# An antibody Fv against Transmembrane and TPR repeat-containing protein 2

The Fv covers a largely helical surface of this arthropod protein, where lysines and glutamates lie alongside aromatic side chains and short stretches of loop.

Target: MHKQPPPLCFHQSLTLPSFSITAYGNLANILSSQGKKEEAEWAYKKALSYRSNMADVHYNLGILFQEQKRYHEALQEYKLAIQFRPRMASE

Starting Fv: VH: EVQLVESGGGLIQPGGSLRLSCAASGLTISDYAMSWVRQAPGKGLEWVSVLTSSGSTYYAGSVKGRFTISRDNSKNTLYLQMNSLRAEDTAVYYCARDTFSIGMHVWGQGTTVTVSS VL: DIQMTQSPSSLSASVGDRVTITCRASQSIDNFLNWYQQKPGKAPKLLIYAASKLQSGVPSRFSGSGSGTDFTLTISSLQPEDFATYYCQQLDFNMRWTFGPGTKVDIK

A model of the two together, with the target as the first chain:
Amino acid sequence: MHKQPPPLCFHQSLTLPSFSITAYGNLANILSSQGKKEEAEWAYKKALSYRSNMADVHYNLGILFQEQKRYHEALQEYKLAIQFRPRMASE
Amino acid sequence: EVQLVESGGGLIQPGGSLRLSCAASGLTISDYAMSWVRQAPGKGLEWVSVLTSSGSTYYAGSVKGRFTISRDNSKNTLYLQMNSLRAEDTAVYYCARDTFSIGMHVWGQGTTVTVSS
Amino acid sequence: DIQMTQSPSSLSASVGDRVTITCRASQSIDNFLNWYQQKPGKAPKLLIYAASKLQSGVPSRFSGSGSGTDFTLTISSLQPEDFATYYCQQLDFNMRWTFGPGTKVDIK
Repeated sequence: MHKQPPPLCFHQSLTLPSFSITAYGNLANILSSQGKKEEAEWAYKKALSYRSNMADVHYNLGILFQEQKRYHEALQEYKLAIQFRPRMASE
Repeated sequence: EVQLVESGGGLIQPGGSLRLSCAASGLTISDYAMSWVRQAPGKGLEWVSVLTSSGSTYYAGSVKGRFTISRDNSKNTLYLQMNSLRAEDTAVYYCARDTFSIGMHVWGQGTTVTVSS
Repeated sequence: DIQMTQSPSSLSASVGDRVTITCRASQSIDNFLNWYQQKPGKAPKLLIYAASKLQSGVPSRFSGSGSGTDFTLTISSLQPEDFATYYCQQLDFNMRWTFGPGTKVDIK
């Protein structure tokens, strides 16, 4: 019997990096909510390795640093989040 | 000033057990990930284990099932319980503060474990 | 597991020389690569993180480059205190970080 793969985990024509970005970004948020701050930091940075200009990810990484009292690193991420967000729509 | 000091190394026969300690001062070990890295005589560095700030543990395949990483927050001390020791476990064992994305920038001086008949 | 190799395994050089050490990963590790220096009887010291970022307090003659599978540590003008063994380390999200085998830099 064959294992059924998940339906269309990857779309070969257009968005393979986009799937990886979403997966790691979501994983990082889950890990952060569980207090697994080292794993979360790594997962945010993995997502940013696929696309470095994601304002949401920079913002969430900044929060993670601030909770650890790593204020200089948090400030740098917040600056990048502002830089990459075209409008202050929301948090 | 941040310091990590390993202890508990010694000479042991194959199949034996040892517990290594890493006493920290100037940092609270429960706030950080802490790793053990070993170096066999004349050989390179080998990562052994990490304990995250949240209590997750990860092990190299060569030691999984035989070694257990832990800490005692009241003593600010990291431990490595090593069971079923083999000759290839002979090494200097270092503890280090591990920042996953930056690496290990605070290290102890090491403690020597020798496993031989 | 991701295997790391380094080249050369050893080299001899004179003070003032430009030294280049390479590290190769068996699969892409993006920029999750560190460089360490170790002197005999001492613990390793972090030099470079994220492939190219200089750790605080490390002299600017050290630099790192590369991404994916091929990485380089360069010492632009070798100093007497730079004779040591250099290790790369991969830090990808497999939670089994591996070091390269090391490159020994000796005085000529």

Every verdict on binding comes from a computed score, and the structures are likewise predicted rather than measured. Numbering is sequential along each chain, not by an antibody scheme. Binder residues are marked heavy or light. Each variant is compared with the reference, the best design so far.

## Asparagine in place of heavy Ser53

Predicted affinity falls sharply. In the reference, this CDR-H2 serine holds target Glu38 through both side-chain and backbone hydrogen bonds. The variant yields no reliable pose, so its contacts are unknown, but the longer amide may not fit where the hydroxyl does.

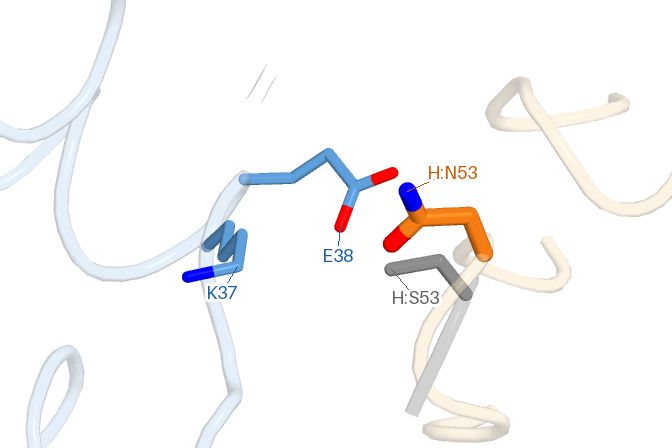
Asparagine in place of heavy Ser53 near target Lys37 and Glu38, with the old side chain gray, the new one orange and target residues blue. Throughout, dashed lines are the polar contacts of just the one model drawn; only those that persist from model to model count as bonds in the text.

## Glycine in place of heavy Ala33, alanine in place of light Phe93

The variant is a poorer predicted binder. Heavy Gly33 in CDR-H1 keeps the backbone hydrogen bond to target Glu38 but lacks the methyl group that rests against it. Light Ala93 in CDR-L3 still touches target Trp42 but loses Leu27. Either loss of packing could be responsible.

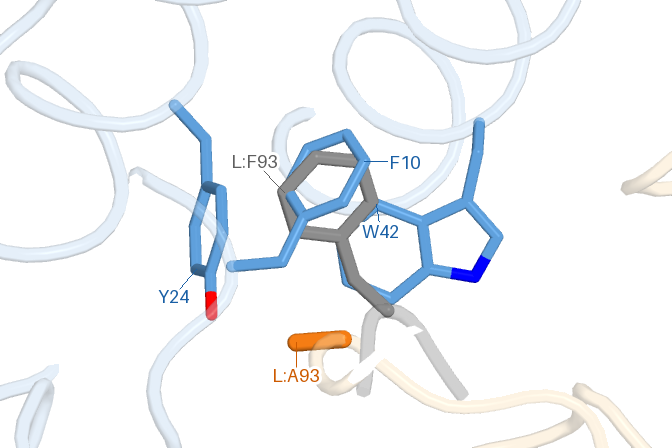
Alanine in place of light Phe93, with target Phe10, Tyr24 and Trp42, the old binder overlaid on the new pose.

## Tyrosine in place of heavy Ile102, leucine in place of light Phe93

The pair is predicted to be tolerated, without gain, and the reference stands. Heavy Ile102 in CDR-H3 has no lasting contact, whereas tyrosine hydrogen-bonds to target Lys45. Light Leu93 keeps target Trp42 and trades Leu27 for Tyr24. Light Asp30 gains a hydrogen bond to target Ser49, but heavy Ser101 loses some of its hold on target Glu41 and Lys45, so the changes may cancel.

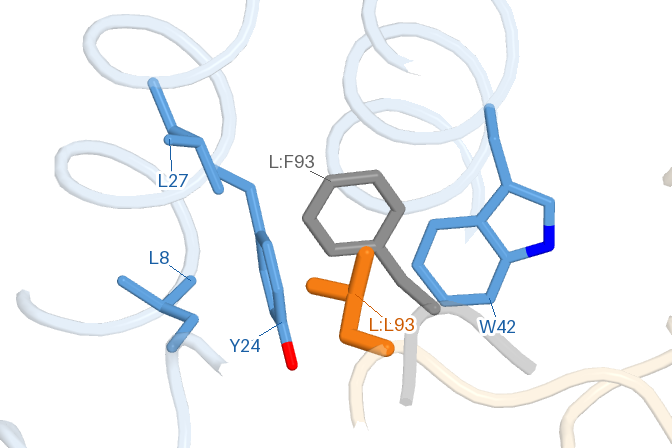
Leucine in place of light Phe93, with target Tyr24, Leu27 and Trp42, the old binder overlaid on the new pose.

## Phenylalanine in place of light Asp30, tyrosine in place of light Phe93, proline in place of light Asn94

Predicted affinity rises, and this variant becomes the reference. Light Phe30 in CDR-L1 gives up a salt bridge to target Lys46 and lies against Ser49 and Tyr50. In CDR-L3, Tyr93 loses the old ring's contacts, while Pro94 meets target Trp42, with which asparagine had no steady contact. The new nonpolar packing plausibly outweighs an exposed salt bridge, though no edit can be credited alone.

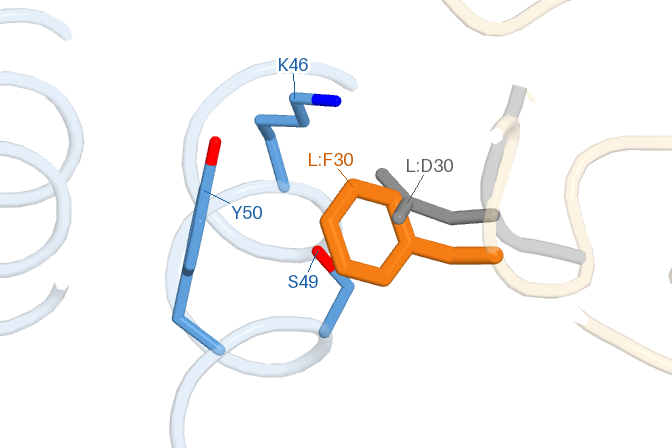
Phenylalanine in place of light Asp30, with target Lys46, Ser49 and Tyr50.

## Lysine in place of heavy Ala33, arginine in place of heavy Thr52

These edits are predicted to be severely damaging. Heavy Ala33 sits against target Glu38, and heavy Thr52 in CDR-H2 against Glu39. Positive charges might seem suited to those glutamates, yet no credible pose emerges. The long side chains probably lack room.

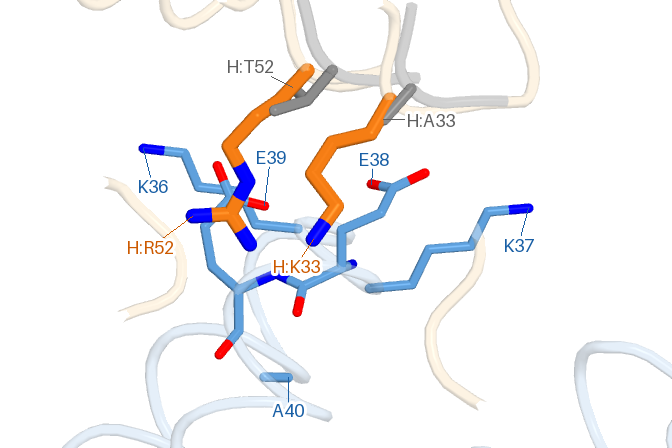
Lysine in place of heavy Ala33 and arginine in place of heavy Thr52, overlaid on the earlier pose beside target Lys36 to Ala40.

## Leucine in place of heavy Asp31

The score is essentially unchanged, and the edit is not kept. This CDR-H1 position hydrogen-bonds to target Lys37 through a backbone contact that survives with leucine, which may explain the tolerance. Heavy Thr52 and Phe100 lose touch with target Glu39 at no evident cost.

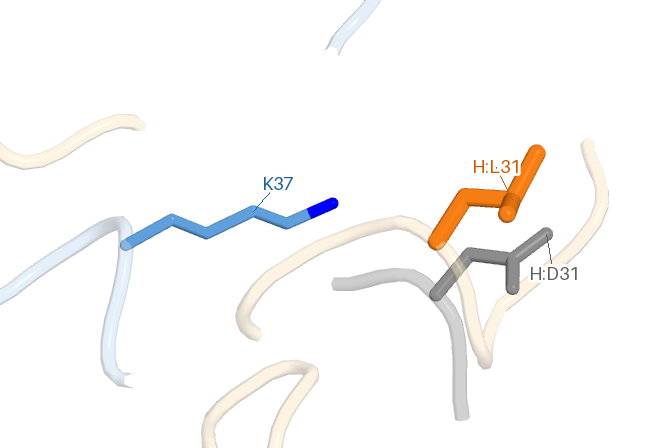
Leucine in place of heavy Asp31, with target Lys37.

## Arginine in place of heavy Ser53, tryptophan in place of heavy Ser54, isoleucine in place of heavy Phe100

The modelled interface deteriorates greatly. Arg53 has only a backbone hydrogen bond to target Glu38, and Trp54 leans on Lys37 instead of Lys36. In CDR-H3, Ile100 keeps target Glu38 but loses Glu39 and Trp42. The pose moves, and heavy Asp31 and Ala33 lose their backbone bonds, suggesting that bulk in CDR-H2 may push the neighbouring loop away.

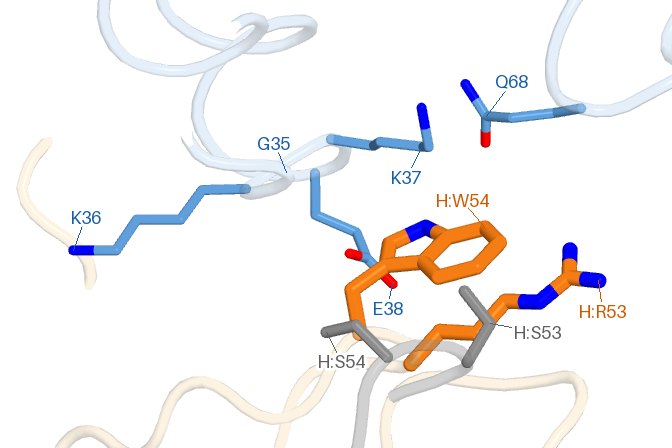
Arginine in place of heavy Ser53 and tryptophan in place of heavy Ser54, with target Lys36, Lys37 and Glu38.

## Leucine in place of heavy Thr52, valine in place of heavy Thr99, aspartate in place of light Phe30

The variant is far inferior by the score. Light Asp30 regains its salt bridge to target Lys46 but surrenders the packing on Ser49 and Tyr50, while light Pro94 leaves Trp42 and light Tyr93 meets it. Heavy Leu52 adds target Glu38 to its Glu39 contact, and heavy Val99 in CDR-H3 only grazes Arg70 and Glu73. Losing the ring and crowding the glutamates may both contribute.

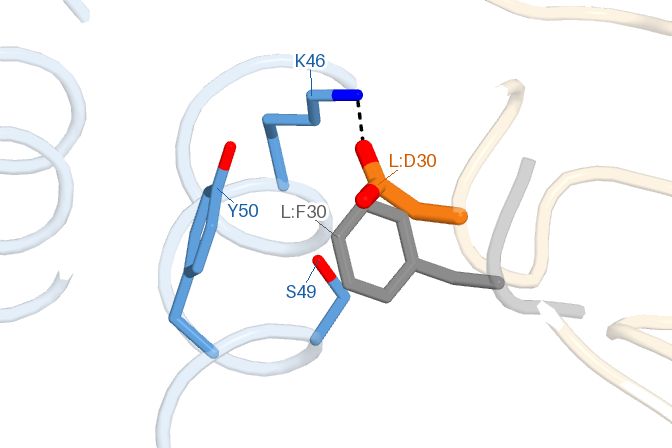
Aspartate in place of light Phe30, with target Lys46, Ser49 and Tyr50.

## Tyrosine in place of heavy Ser53, aspartate in place of heavy Ser54

Predicted affinity falls steeply. Asp54 turns a packing contact with target Lys36 into a salt bridge, but Tyr53 abandons the hydrogen bond to Glu38 and rests on Lys37. Since asparagine alone at heavy 53 also fares badly, the missing serine is the likelier cause.

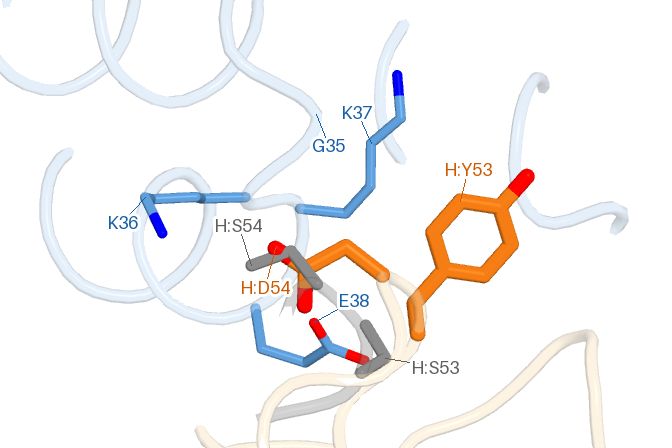
Tyrosine in place of heavy Ser53 and aspartate in place of heavy Ser54, with target Lys36, Lys37 and Glu38.

## Lysine in place of heavy Phe100, serine in place of light Phe30, glutamine in place of light Asp92

This is a much poorer predicted binder. Heavy Lys100 retains only target Glu38 and forms no salt bridge. Light Ser30 hydrogen-bonds to target Ser49 but loses Tyr50. In CDR-L3, neutral Gln92 cannot reproduce the aspartate's salt bridge to target Lys46. Each edit removes something, so the cost cannot be apportioned.

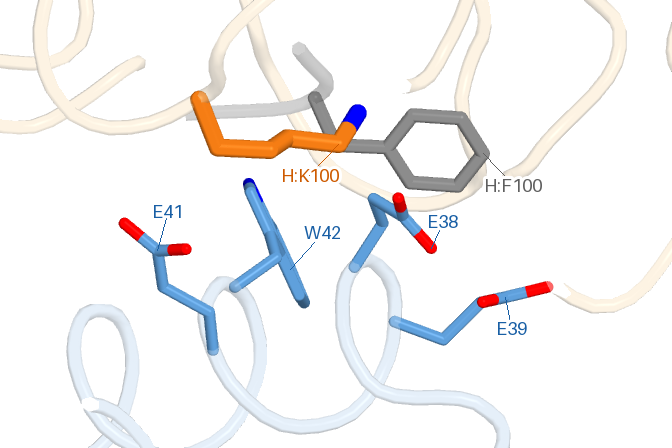
Lysine in place of heavy Phe100, with target Glu38, Glu39, Glu41 and Trp42.

## Aspartate in place of heavy Ser56, glutamate in place of heavy Ile102

The edits are predicted to be advantageous, and both enter the reference. Asp56 in CDR-H2 exchanges a hydrogen bond to target Glu39 for a salt bridge to Lys36. Glu102 pairs with target Lys45 from a previously idle position. Both acids also approach like charges, target Glu39 for the first and Glu41 and Glu73 for the second, and heavy Tyr58 loses its bond to Glu39. Attraction to the lysines apparently prevails.

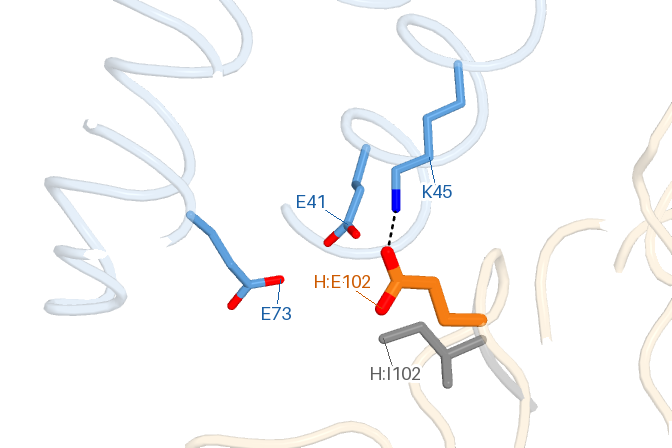
Glutamate in place of heavy Ile102, with target Glu41, Lys45 and Glu73.

## Glutamate in place of heavy Asp31, histidine in place of light Phe30, tyrosine in place of light Phe32

The variant is inferior by the score. Heavy Glu31 and light His30 preserve their predecessors' contacts. Light Tyr32 in CDR-L1 hydrogen-bonds to the backbone of target Lys45 and Lys46, but packs only against Lys45, where phenylalanine also covers Trp42, Lys46 and Ser49. The new polar bonds may not repay that lost coverage.

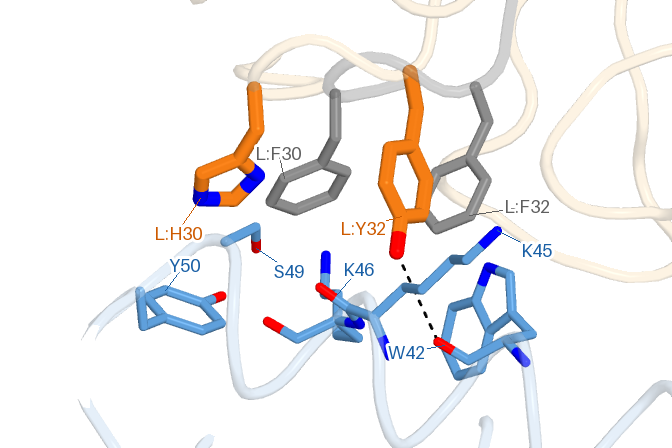
Histidine in place of light Phe30 and tyrosine in place of light Phe32, with target Trp42, Lys45, Lys46, Ser49 and Tyr50.

## Valine in place of heavy Asp98

Predicted affinity falls. This CDR-H3 aspartate merely brushes target Glu38, and valine makes no steady contact, so direct contacts explain little. However, heavy Glu102 loses its salt bridge to target Lys45, and heavy Phe100 leaves Glu39. The aspartate may help shape the loop.

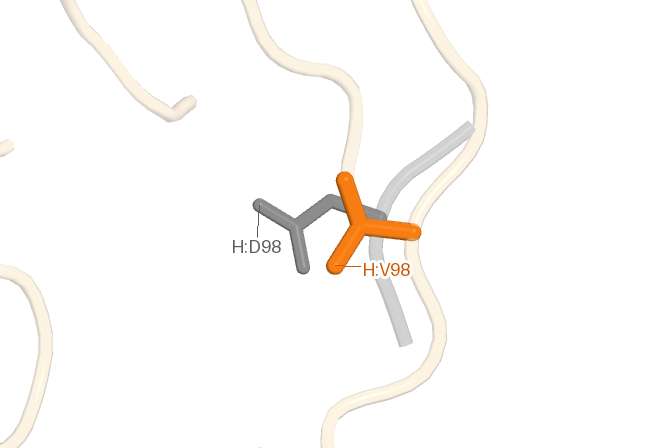
Valine in place of heavy Asp98, the old binder overlaid on the new pose, with no target residue near enough to draw.

## Serine in place of heavy Phe100

The modelled interface deteriorates sharply. Serine keeps target Glu38 and adds a hydrogen bond to Glu41, but no longer covers Glu39, and heavy Asp31 loses its bond to Lys37. This single edit suggests that even among glutamates, a ring resting on their nonpolar stems is worth more than a small hydrogen-bonding group.

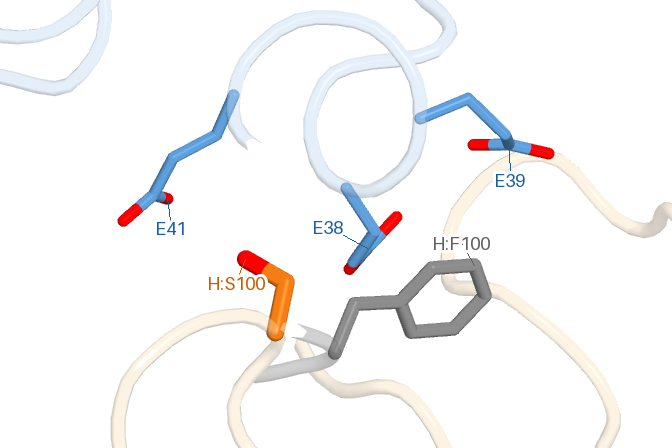
Serine in place of heavy Phe100, with target Glu38, Glu39 and Glu41.

## Tyrosine in place of light Leu91

The variant is a better predicted binder and becomes the reference. Both residues at this CDR-L3 position make the same backbone hydrogen bond to target Trp42. Heavy Ser101 trades hydrogen bonds to target Glu41 and Lys45 for packing on Glu41. These contacts do not clearly explain the gain.

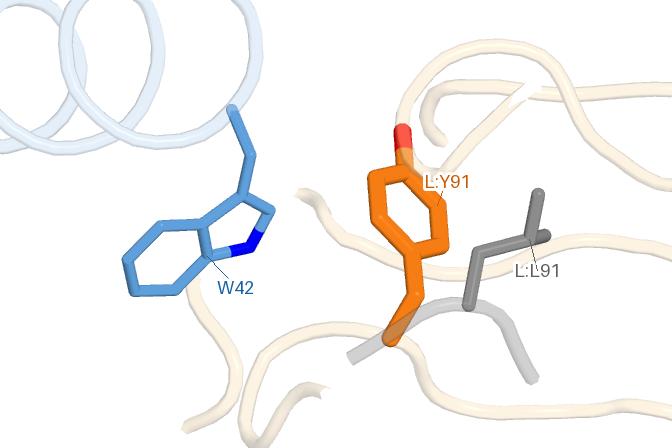
Tyrosine in place of light Leu91, with target Trp42.

## Tryptophan in place of heavy Phe100, threonine in place of light Phe32, tyrosine in place of light Pro94

Predicted affinity falls a long way, and the pose changes. Heavy Trp100 keeps target Glu38 and Glu39 and adds Trp42. Light Tyr94 keeps target Trp42 but swaps Phe10 for Glu39. Light Thr32 scarcely reaches target Lys46, forfeiting the ring's broad contact with the helix. That is the most visible loss, though either larger side chain could also displace the binder.

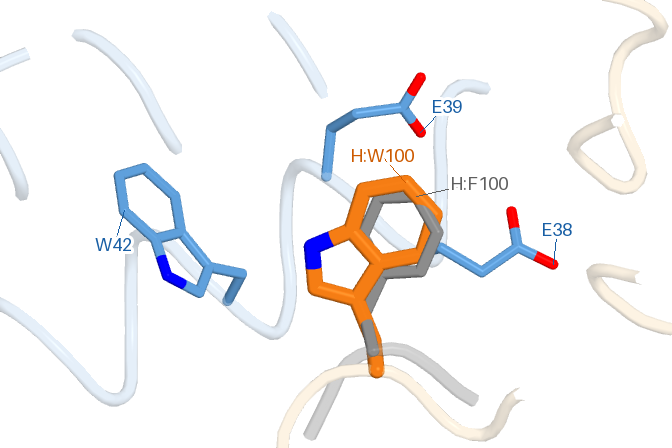
Tryptophan in place of heavy Phe100, with target Glu38, Glu39 and Trp42.

## The resulting design and what the target favors

The best design carries heavy Asp56 and Glu102 with light Phe30, Tyr91, Tyr93 and Pro94. It is a far better predicted binder than the start, with a confidently modelled interface.

Final Fv: VH: EVQLVESGGGLIQPGGSLRLSCAASGLTISDYAMSWVRQAPGKGLEWVSVLTSSGDTYYAGSVKGRFTISRDNSKNTLYLQMNSLRAEDTAVYYCARDTFSEGMHVWGQGTTVTVSS VL: DIQMTQSPSSLSASVGDRVTITCRASQSIFNFLNWYQQKPGKAPKLLIYAASKLQSGVPSRFSGSGSGTDFTLTISSLQPEDFATYYCQQYDYPMRWTFGPGTKVDIK

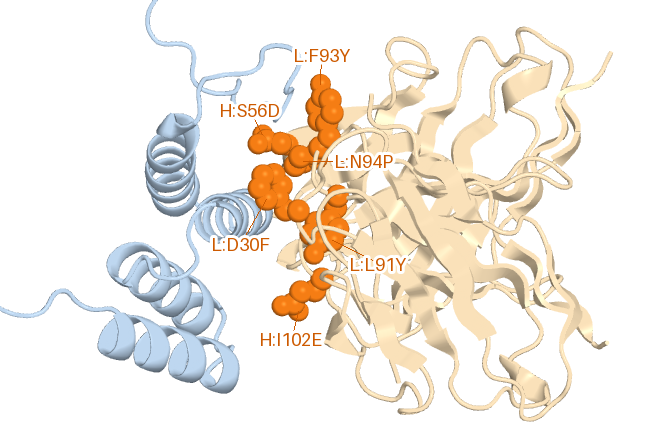
The final complex, with the target pale blue, the binder pale orange and side chains that differ from the start as orange spheres.

Around target Glu38, the predictions favor small residues, heavy Ala33 and especially Ser53, beside the ring of heavy Phe100. They favor acids facing the basic residues at the margins: heavy Asp56 for target Lys36, heavy Glu102 for Lys45 and Arg70, and light Asp92 for Lys46. Along the helix from target Trp42 to Tyr50, they favor nonpolar packing by light Phe30, Phe32 and Pro94, with tyrosine at light 91, although some of these preferences rest on combined edits.

Heavy 31 tolerates leucine, whereas heavy Asp98 is best kept despite its slight contact. The predictions argue against bulk at heavy 33, 52 and 53, against long basic residues aimed at target Glu38 and Glu39, and against trading a well-seated ring for a hydrogen bond.